# Reading a minibinder interface, mutation by mutation

The target is the head-to-tail stopper from Korravirus.

Target sequence: MLPISFARQTLVRLRPTVIDDHGNKTFDYSNPSKADLKGCIVQPLASSEVSTNRDATFTQYQVQAPTSHEIRDSDHLLYAGKEYQVNGEVQIQPSPSGTMDHLTFVINRWEG

Starting minibinder: PDFSGVSKRKRRKIRRQLLRQLKEFFRTLLKGKGKKKSKKQSRRDFRKFKQQFAPQFNRNLRAFLAGAQ

The predicted pose of the binder on its target:
């Protein structure tokens, strides 16, 4: 059950190790390093557009986070007991004075 | 059973709750910056911050009210 609120939440960042395999870099998530990402808000993204079939469910959230956190598009995130991948680029949402700058990114998960 | 549904009083209460939560996130962003702000500057900044979140706020409010019936 997803919260429909702006309550601040803590996500866990799962950072993979990089494996260089014959010049091809891949990410190994078998023993990731972990960090708590406090003070985030998590919003259902396209929850009105989420489709479910009998074999799979696609779940997508938009996360906004303090710029003090470091998040890469190769990181995974634990949220509400489930593991999500970052979908696309982690962007800084700028503000005219800089005081409202925050990170914005999307996480997703296929279930089923 | 009453289909006045969600009263103006209840809607206002829910809106205040969502605004409080959004303001707490805004304060987290300010604390992370290490900057000091006057009350006047903080009010201006939060107004602009709310504008950035207006579509999401209205979506959350609508969903919250639908669940409150």

All structures and binding effects here are computed predictions, not experimental measurements.

## Contacts along the binder's two helices

The first variant makes three mutations to the starting design, our initial baseline: L18F, L29N and D45K. On binder helix 1, L18 rests against target S5 and F6, and L29 against target P66 and H102. On helix 2, D45 hydrogen-bonds to target T99.

Together, the mutations likely make a much looser binder than the baseline. The variant cannot be placed reliably on the target, so there are no new contacts to read. Crowding at position 18, lost nonpolar contact at 29 or the charge reversal at 45 could each contribute.

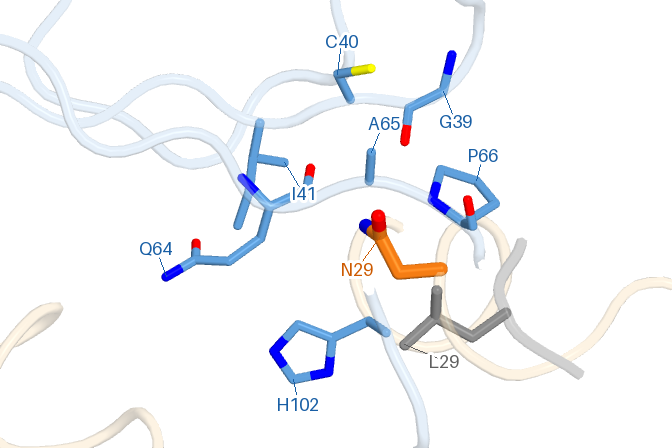
L29N overlaid on the baseline pose near target P66 and H102, with the old side chain gray, the new one orange and target residues blue. These views use one predicted model apiece and draw its polar contacts as dashes; some don't hold up in repeat predictions, and the text doesn't count them.

E24Q removes the charge from a helix 1 glutamate that forms a salt bridge with target R8. Computationally, this variant binds comparably to the baseline, so E24 stays. The glutamine still lies against target R8, which suggests that the salt bridge adds little beyond the contact itself.

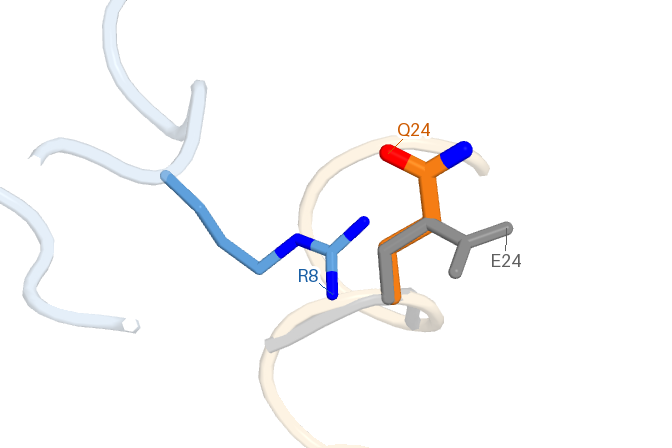
E24Q beside target R8.

Q56G, R59V and A63E all fall on helix 2. Binder Q56 touches target F6 and hydrogen-bonds to target Q43, R59 bonds to the backbone of target P44, and A63 meets target I4. The predicted effect on affinity is strongly detrimental, and no dependable complex emerges. Glycine and valine cannot make side-chain hydrogen bonds, and glutamate brings a charge toward a nonpolar residue, but these possible costs cannot be separated.

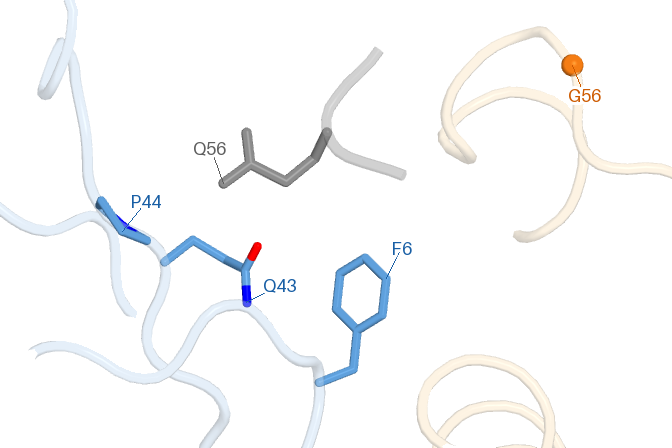
Q56G overlaid on the baseline pose, with target F6, Q43 and P44.

L22V, F25L and Q56S shrink three binder side chains. L22 and Q56 both contact target F6, while F25 lies against target I41 and Q64. The result is likely a far looser binder than the baseline, with an uncertain position on the target. Each swap roughly preserves polarity, so the loss may come from side chains that no longer fill the available space.

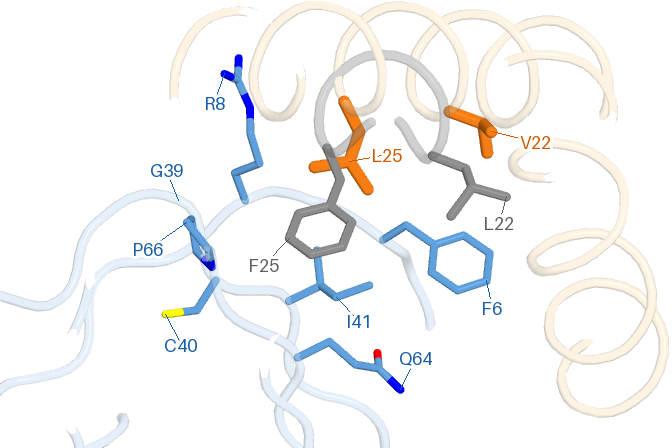
F25L and L22V overlaid on the baseline pose, near target F6, I41 and Q64.

## Around target T99 and I41

L30K changes a helix 1 leucine that only grazes target T99. In the prediction, this variant binds far less favorably than the baseline and has no well-defined bound arrangement. So faint a contact does not explain so large a loss. The leucine may help support the binder's own fold, or a charge may be unwelcome here.

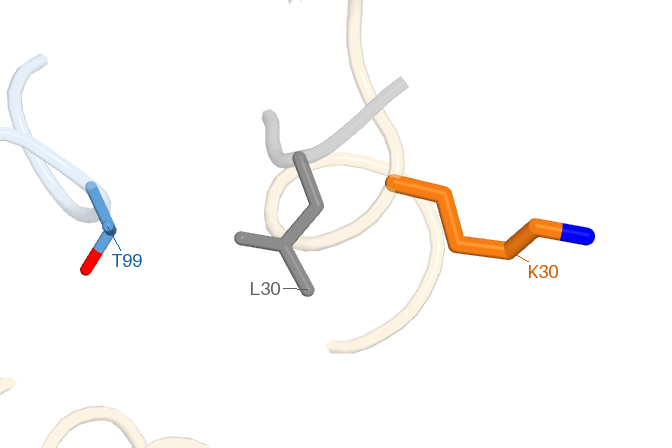
L30K overlaid on the baseline pose beside target T99.

F25D, L29V and D45H alter the binder's contacts with three target patches: I41 and Q64, P66 and H102, and T99, respectively. The expected effect on affinity is severely detrimental, leaving the binding geometry unresolved. Putting aspartate against target I41 is a plausible cause, since burying a charge is costly, though the other mutations may share the blame.

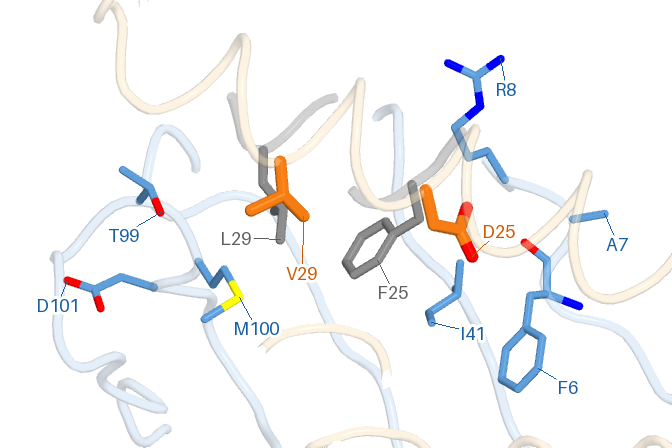
F25D and L29V overlaid on the baseline pose, near target F6, I41 and M100.

F53S replaces a helix 2 ring that sits against target I41, Q64 and H102. It likely makes the binder looser than the baseline, and the variant's placement is unreliable. A small, polar serine probably cannot cover the strand surface that phenylalanine does.

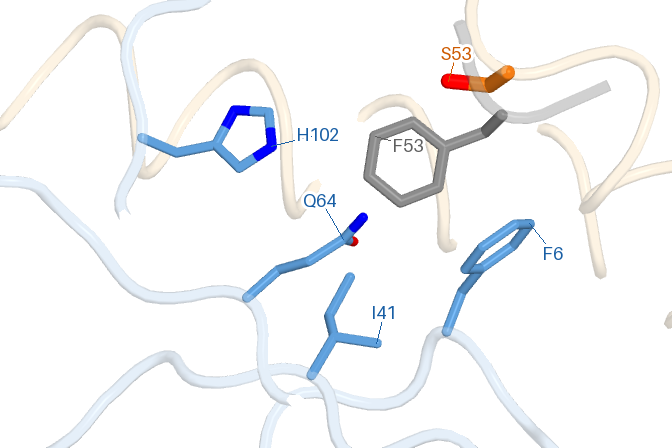
F53S with target F6, I41, Q64 and H102.

L29V now appears alone, shortening the leucine that reaches target P66 and H102. Computationally, it binds about as well as the baseline and is not kept. Valine contacts target M100 instead, while binder L18 loses touch with target F6. This tolerance suggests that the earlier loss with F25D, L29V and D45H owed more to the other two mutations, or to the combination.

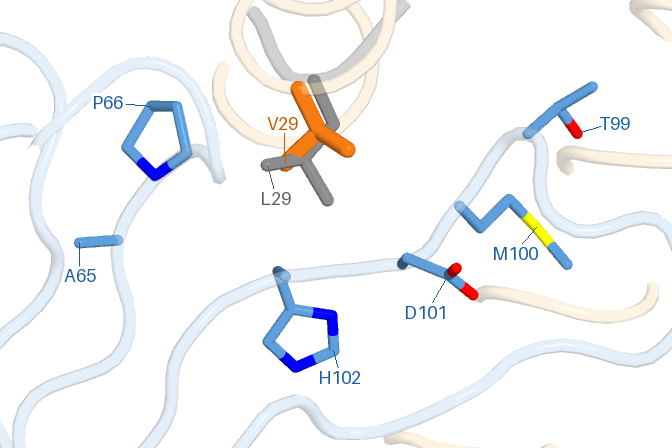
L29V among target P66, M100 and H102.

Q21F, F53N and Q56D span both helices. Binder Q21 touches target F6 and A7 and hydrogen-bonds to the F6 backbone, F53 covers the patch around target I41, and Q56 bonds to target Q43. The modelled effect on affinity is heavily detrimental, with no trustworthy pose. Phenylalanine cannot supply the hydrogen bond at 21, and asparagine offers little nonpolar surface at 53. Either could matter, as could the new charge at 56.

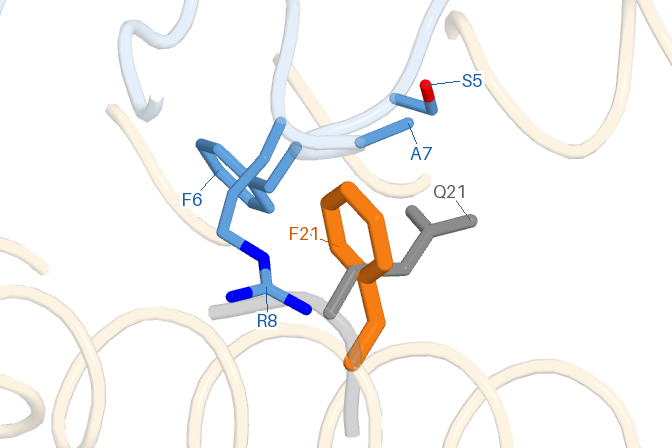
Q21F overlaid on the baseline pose along target S5, F6, A7 and R8.

## The target's T99 loop and N-terminal stretch

K33N changes a helix 1 lysine that leans on target T99. It likely makes the binder tighter, and this variant becomes the new baseline.

The asparagine hydrogen-bonds to target T67 and to the backbone of target G98, T99 and D101. Loops often leave backbone groups free to pair, and a short amide can both donate and accept hydrogen bonds. That probably suits this loop better than a long, flexible lysine does.

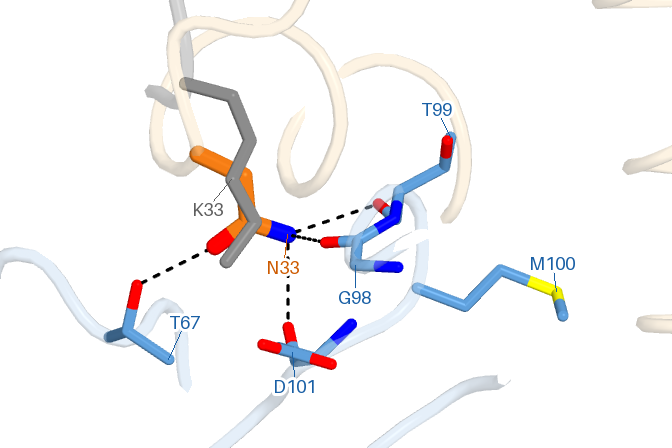
K33N with target T67 and the loop from G98 to D101.

A63V enlarges a helix 2 alanine that has no consistent target contact in the new baseline. Computed binding is comparable, so alanine stays. Valine does reach target I4, but the gain may be too small to matter, or may be offset by valine's weaker preference for helices.

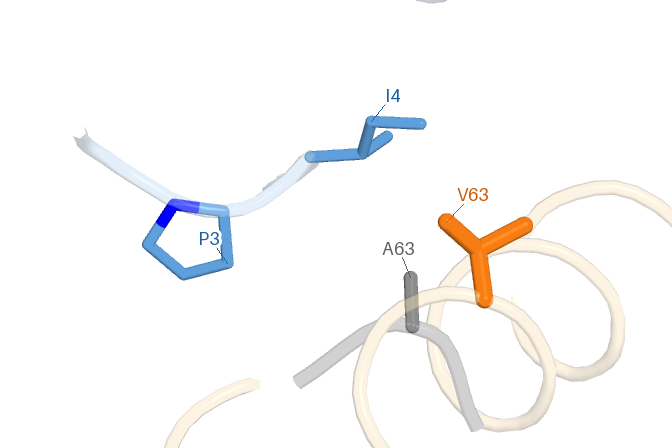
A63V beside target P3 and I4.

Q21V changes only the glutamine that lies along target F6 and A7 and bonds to the F6 backbone. The predicted effect on affinity is sharply detrimental, and the binder no longer settles into a clear position. Valine is shorter and has no amide, so glutamine's reach and hydrogen bonding appear important here. That reading also fits the earlier variant containing Q21F.

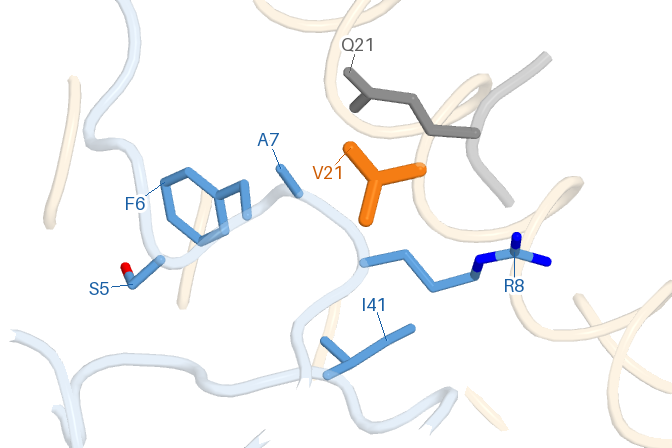
Q21V near target S5, F6, A7 and R8.

F64N replaces a ring near the end of helix 2 that just brushes target P3 and I4. This likely gives a tighter binder than the baseline, and it is carried forward alongside K33N. The asparagine contacts target L2 and hydrogen-bonds to the backbone of target I4. Although the target's side chains here are nonpolar, its backbone is polar, and a well-placed amide seems to be worth more than a loosely engaged ring.

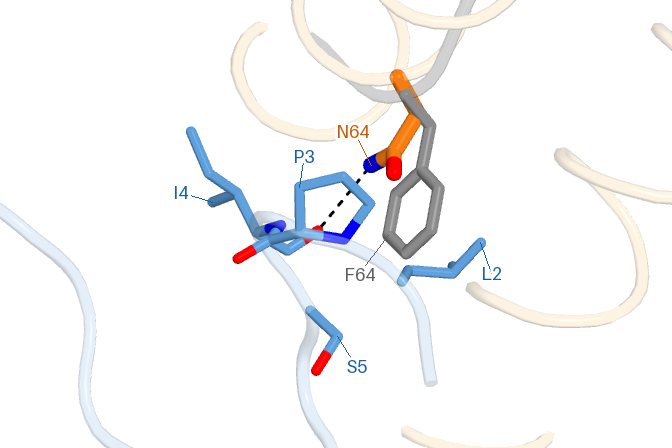
F64N along target L2, P3, I4 and S5.

Next come Q21D, F25G and N60Y. Binder Q21 bonds to the target F6 backbone and F25 covers target I41 and Q64. On helix 2, N60 touches target I4 and F6 and bonds to target Q43. Computationally, the variant binds far worse than the baseline, without a credible pose. Aspartate may fall short of the backbone, glycine removes the ring entirely and tyrosine may crowd its site, but their shares are unknown.

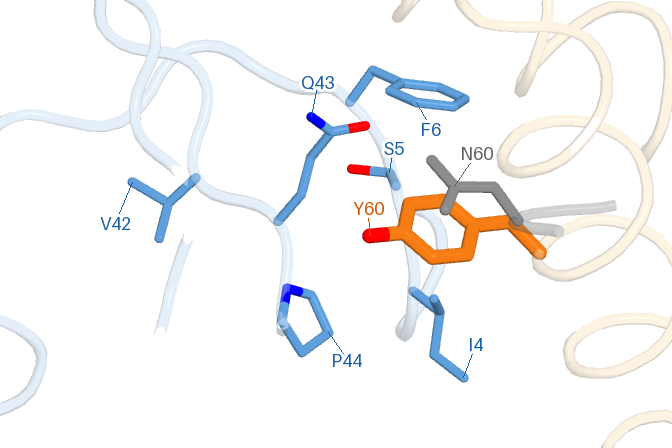
N60Y among target I4, F6, Q43 and P44.

F25H, F53W and N64S change both binder rings facing target I41 and Q64, along with the asparagine bonded to the target I4 backbone. The expected effect on affinity is very detrimental, and the new contacts cannot be assigned with confidence. Keeping rings at 25 and 53 is not enough in this combination. Histidine may be too polar, tryptophan too bulky, or serine too short for the backbone bond.

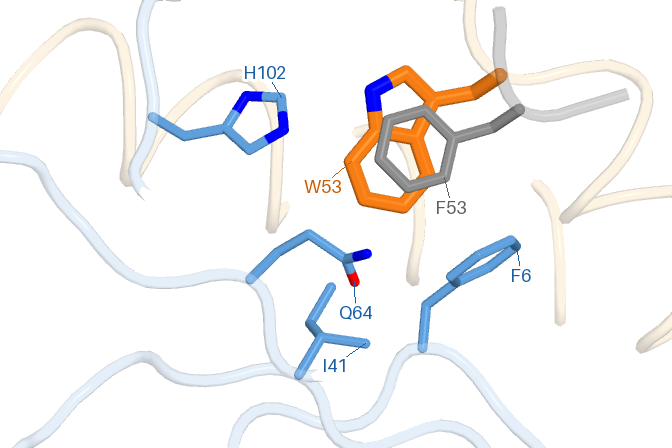
F53W with target F6, I41, Q64 and H102.

## Around target M100 and I4

K48A trims a helix 2 lysine that makes only glancing contact with target M100. The binder is likely neither tighter nor looser than the baseline, and the mutation is set aside. Alanine has no lasting target contact, while binder D45 gains a hydrogen bond to target S97. The lysine apparently contributes little.

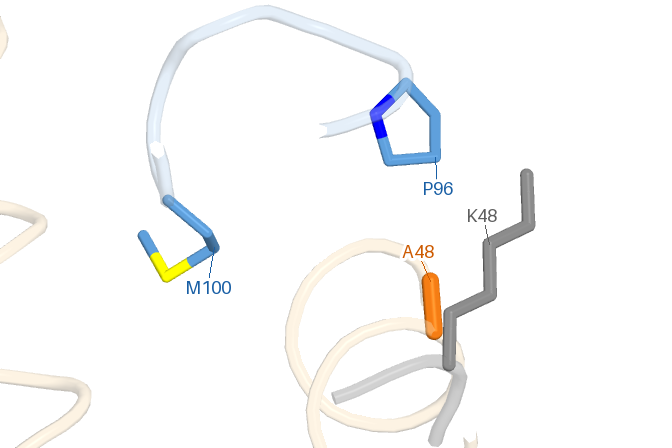
K48A near target P96 and M100.

K37I, K48L and G67A change that same lysine and two residues with no stable target contact in the baseline: K37 in the binder's connecting loop and G67 at the end of helix 2. In the prediction, this variant binds more favorably than the baseline, and all three mutations are kept.

Binder I37 now meets target T99 and binder A67 meets target P3, while L48 still only skims target M100. Added nonpolar contact could help, as could alanine's greater helix preference over glycine, but no single mutation can take the credit. Binder D45 also bonds to target S97, though that bond brought no predicted benefit with K48A.

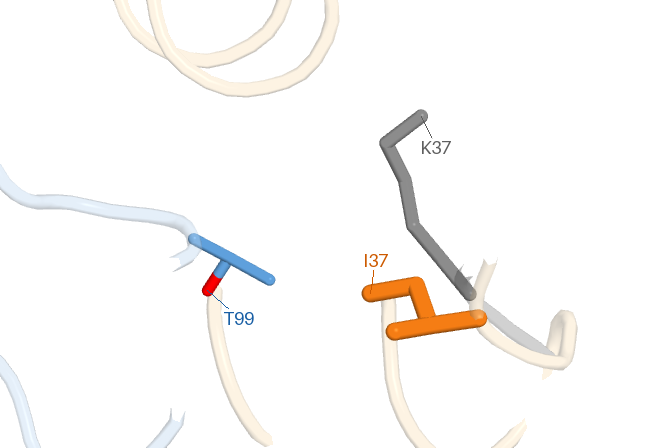
K37I beside target T99.

L29I, N33L and N60D each keep roughly the same side-chain size. Binder L29 contacts target P66, M100 and H102, N33 bonds to target T67 and the T99 loop backbone, and N60 touches target I4 and F6 while bonding to target Q43. The predicted effect on affinity is strongly detrimental.

Binder L33 touches target T99 but makes none of the asparagine's hydrogen bonds, and binder K35 loses contact with target G98 and T99. I29 no longer reaches target P66, and D60 keeps the bond to target Q43 but loses target F6. New contacts from binder T28 to target G39 and from binder F53 to target F6 do not compensate. Given the K33N result, the missing loop bonds are a likely cause, though the other mutations may add to the loss.

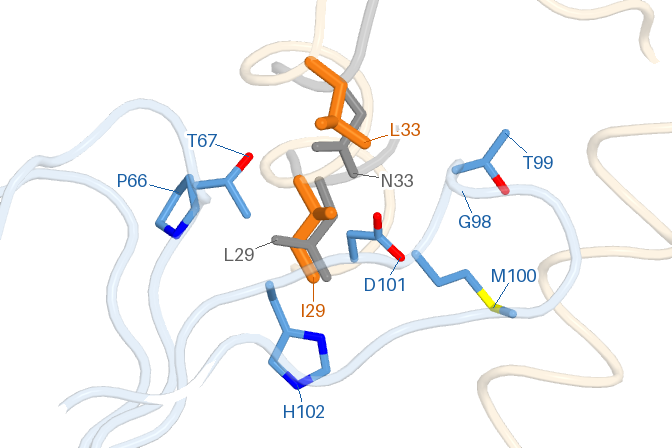
N33L and L29I with target P66, T67 and G98 through H102.

L30V, G32A and N60A again involve both helices. In the baseline, binder L30 rests on target T99, G32 has no persistent target contact, and N60 sits against target I4 and F6 with its bond to target Q43. These mutations likely make a tighter binder, and they are carried forward.

Binder V30 only lightly touches target T99, A32 brushes target P66, T67 and S68, and A60 retains just the contact with target I4. Elsewhere, binder Q21 and R59 gain hydrogen bonds to the backbone of target A7 and P44, respectively, while binder I37 loses target T99 and binder D45 loses its bond to target S97. A smaller residue at 60 may let the helices seat better, and alanine at 32 may steady helix 1, but neither mutation is tested alone.

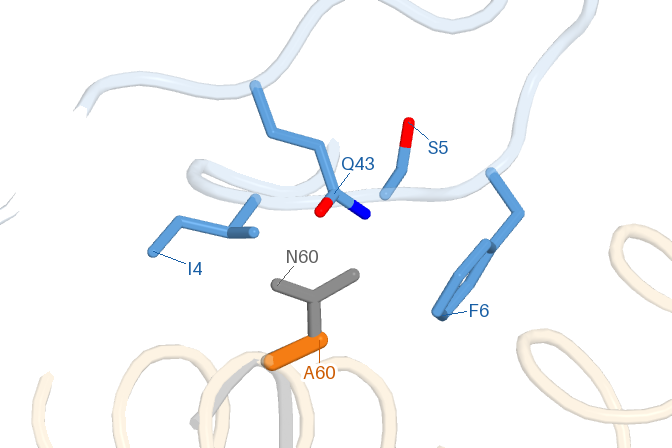
N60A with target I4, S5, F6 and Q43.

## The whole interface

That variant is the best design overall and is predicted to bind far better than the start. It carries L30V, G32A, K33N, K37I, K48L, N60A, F64N and G67A.

Final sequence: PDFSGVSKRKRRKIRRQLLRQLKEFFRTLVKANGKKISKKQSRRDFRLFKQQFAPQFNRALRANLAAAQ

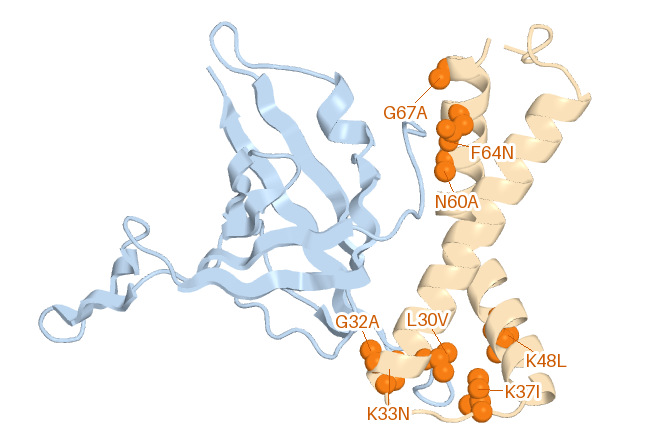
The final complex, with the target pale blue, the binder pale orange and side chains that differ from the start as orange spheres.

The predictions favor a binder that offers amides to the target's loop backbones. Binder Q21 pairs with target F6 and A7, N33 with the loop around target T99, and N64 with target I4. Each of these choices is supported by a single-mutation comparison.

Between those anchors, the predictions favor a nonpolar face. Binder F25 and F53 cover the strand surface at target I41, Q64 and H102, binder L22 and F57 meet target F6, and binder F26, L29 and F49 gather around target M100. Valine is tolerated at 29. Alanines at 32, 60 and 67 and nonpolar residues at 37 and 48 also fit, although their support comes only from grouped mutations. The charges on binder E24 and K48 appear dispensable.

The clearest things to avoid are valine at 21, serine at 53 and lysine at 30, even though position 30 makes little target contact. Replacing F25 also looks risky: every variant that does so is predicted to bind far worse, though always with other mutations alongside.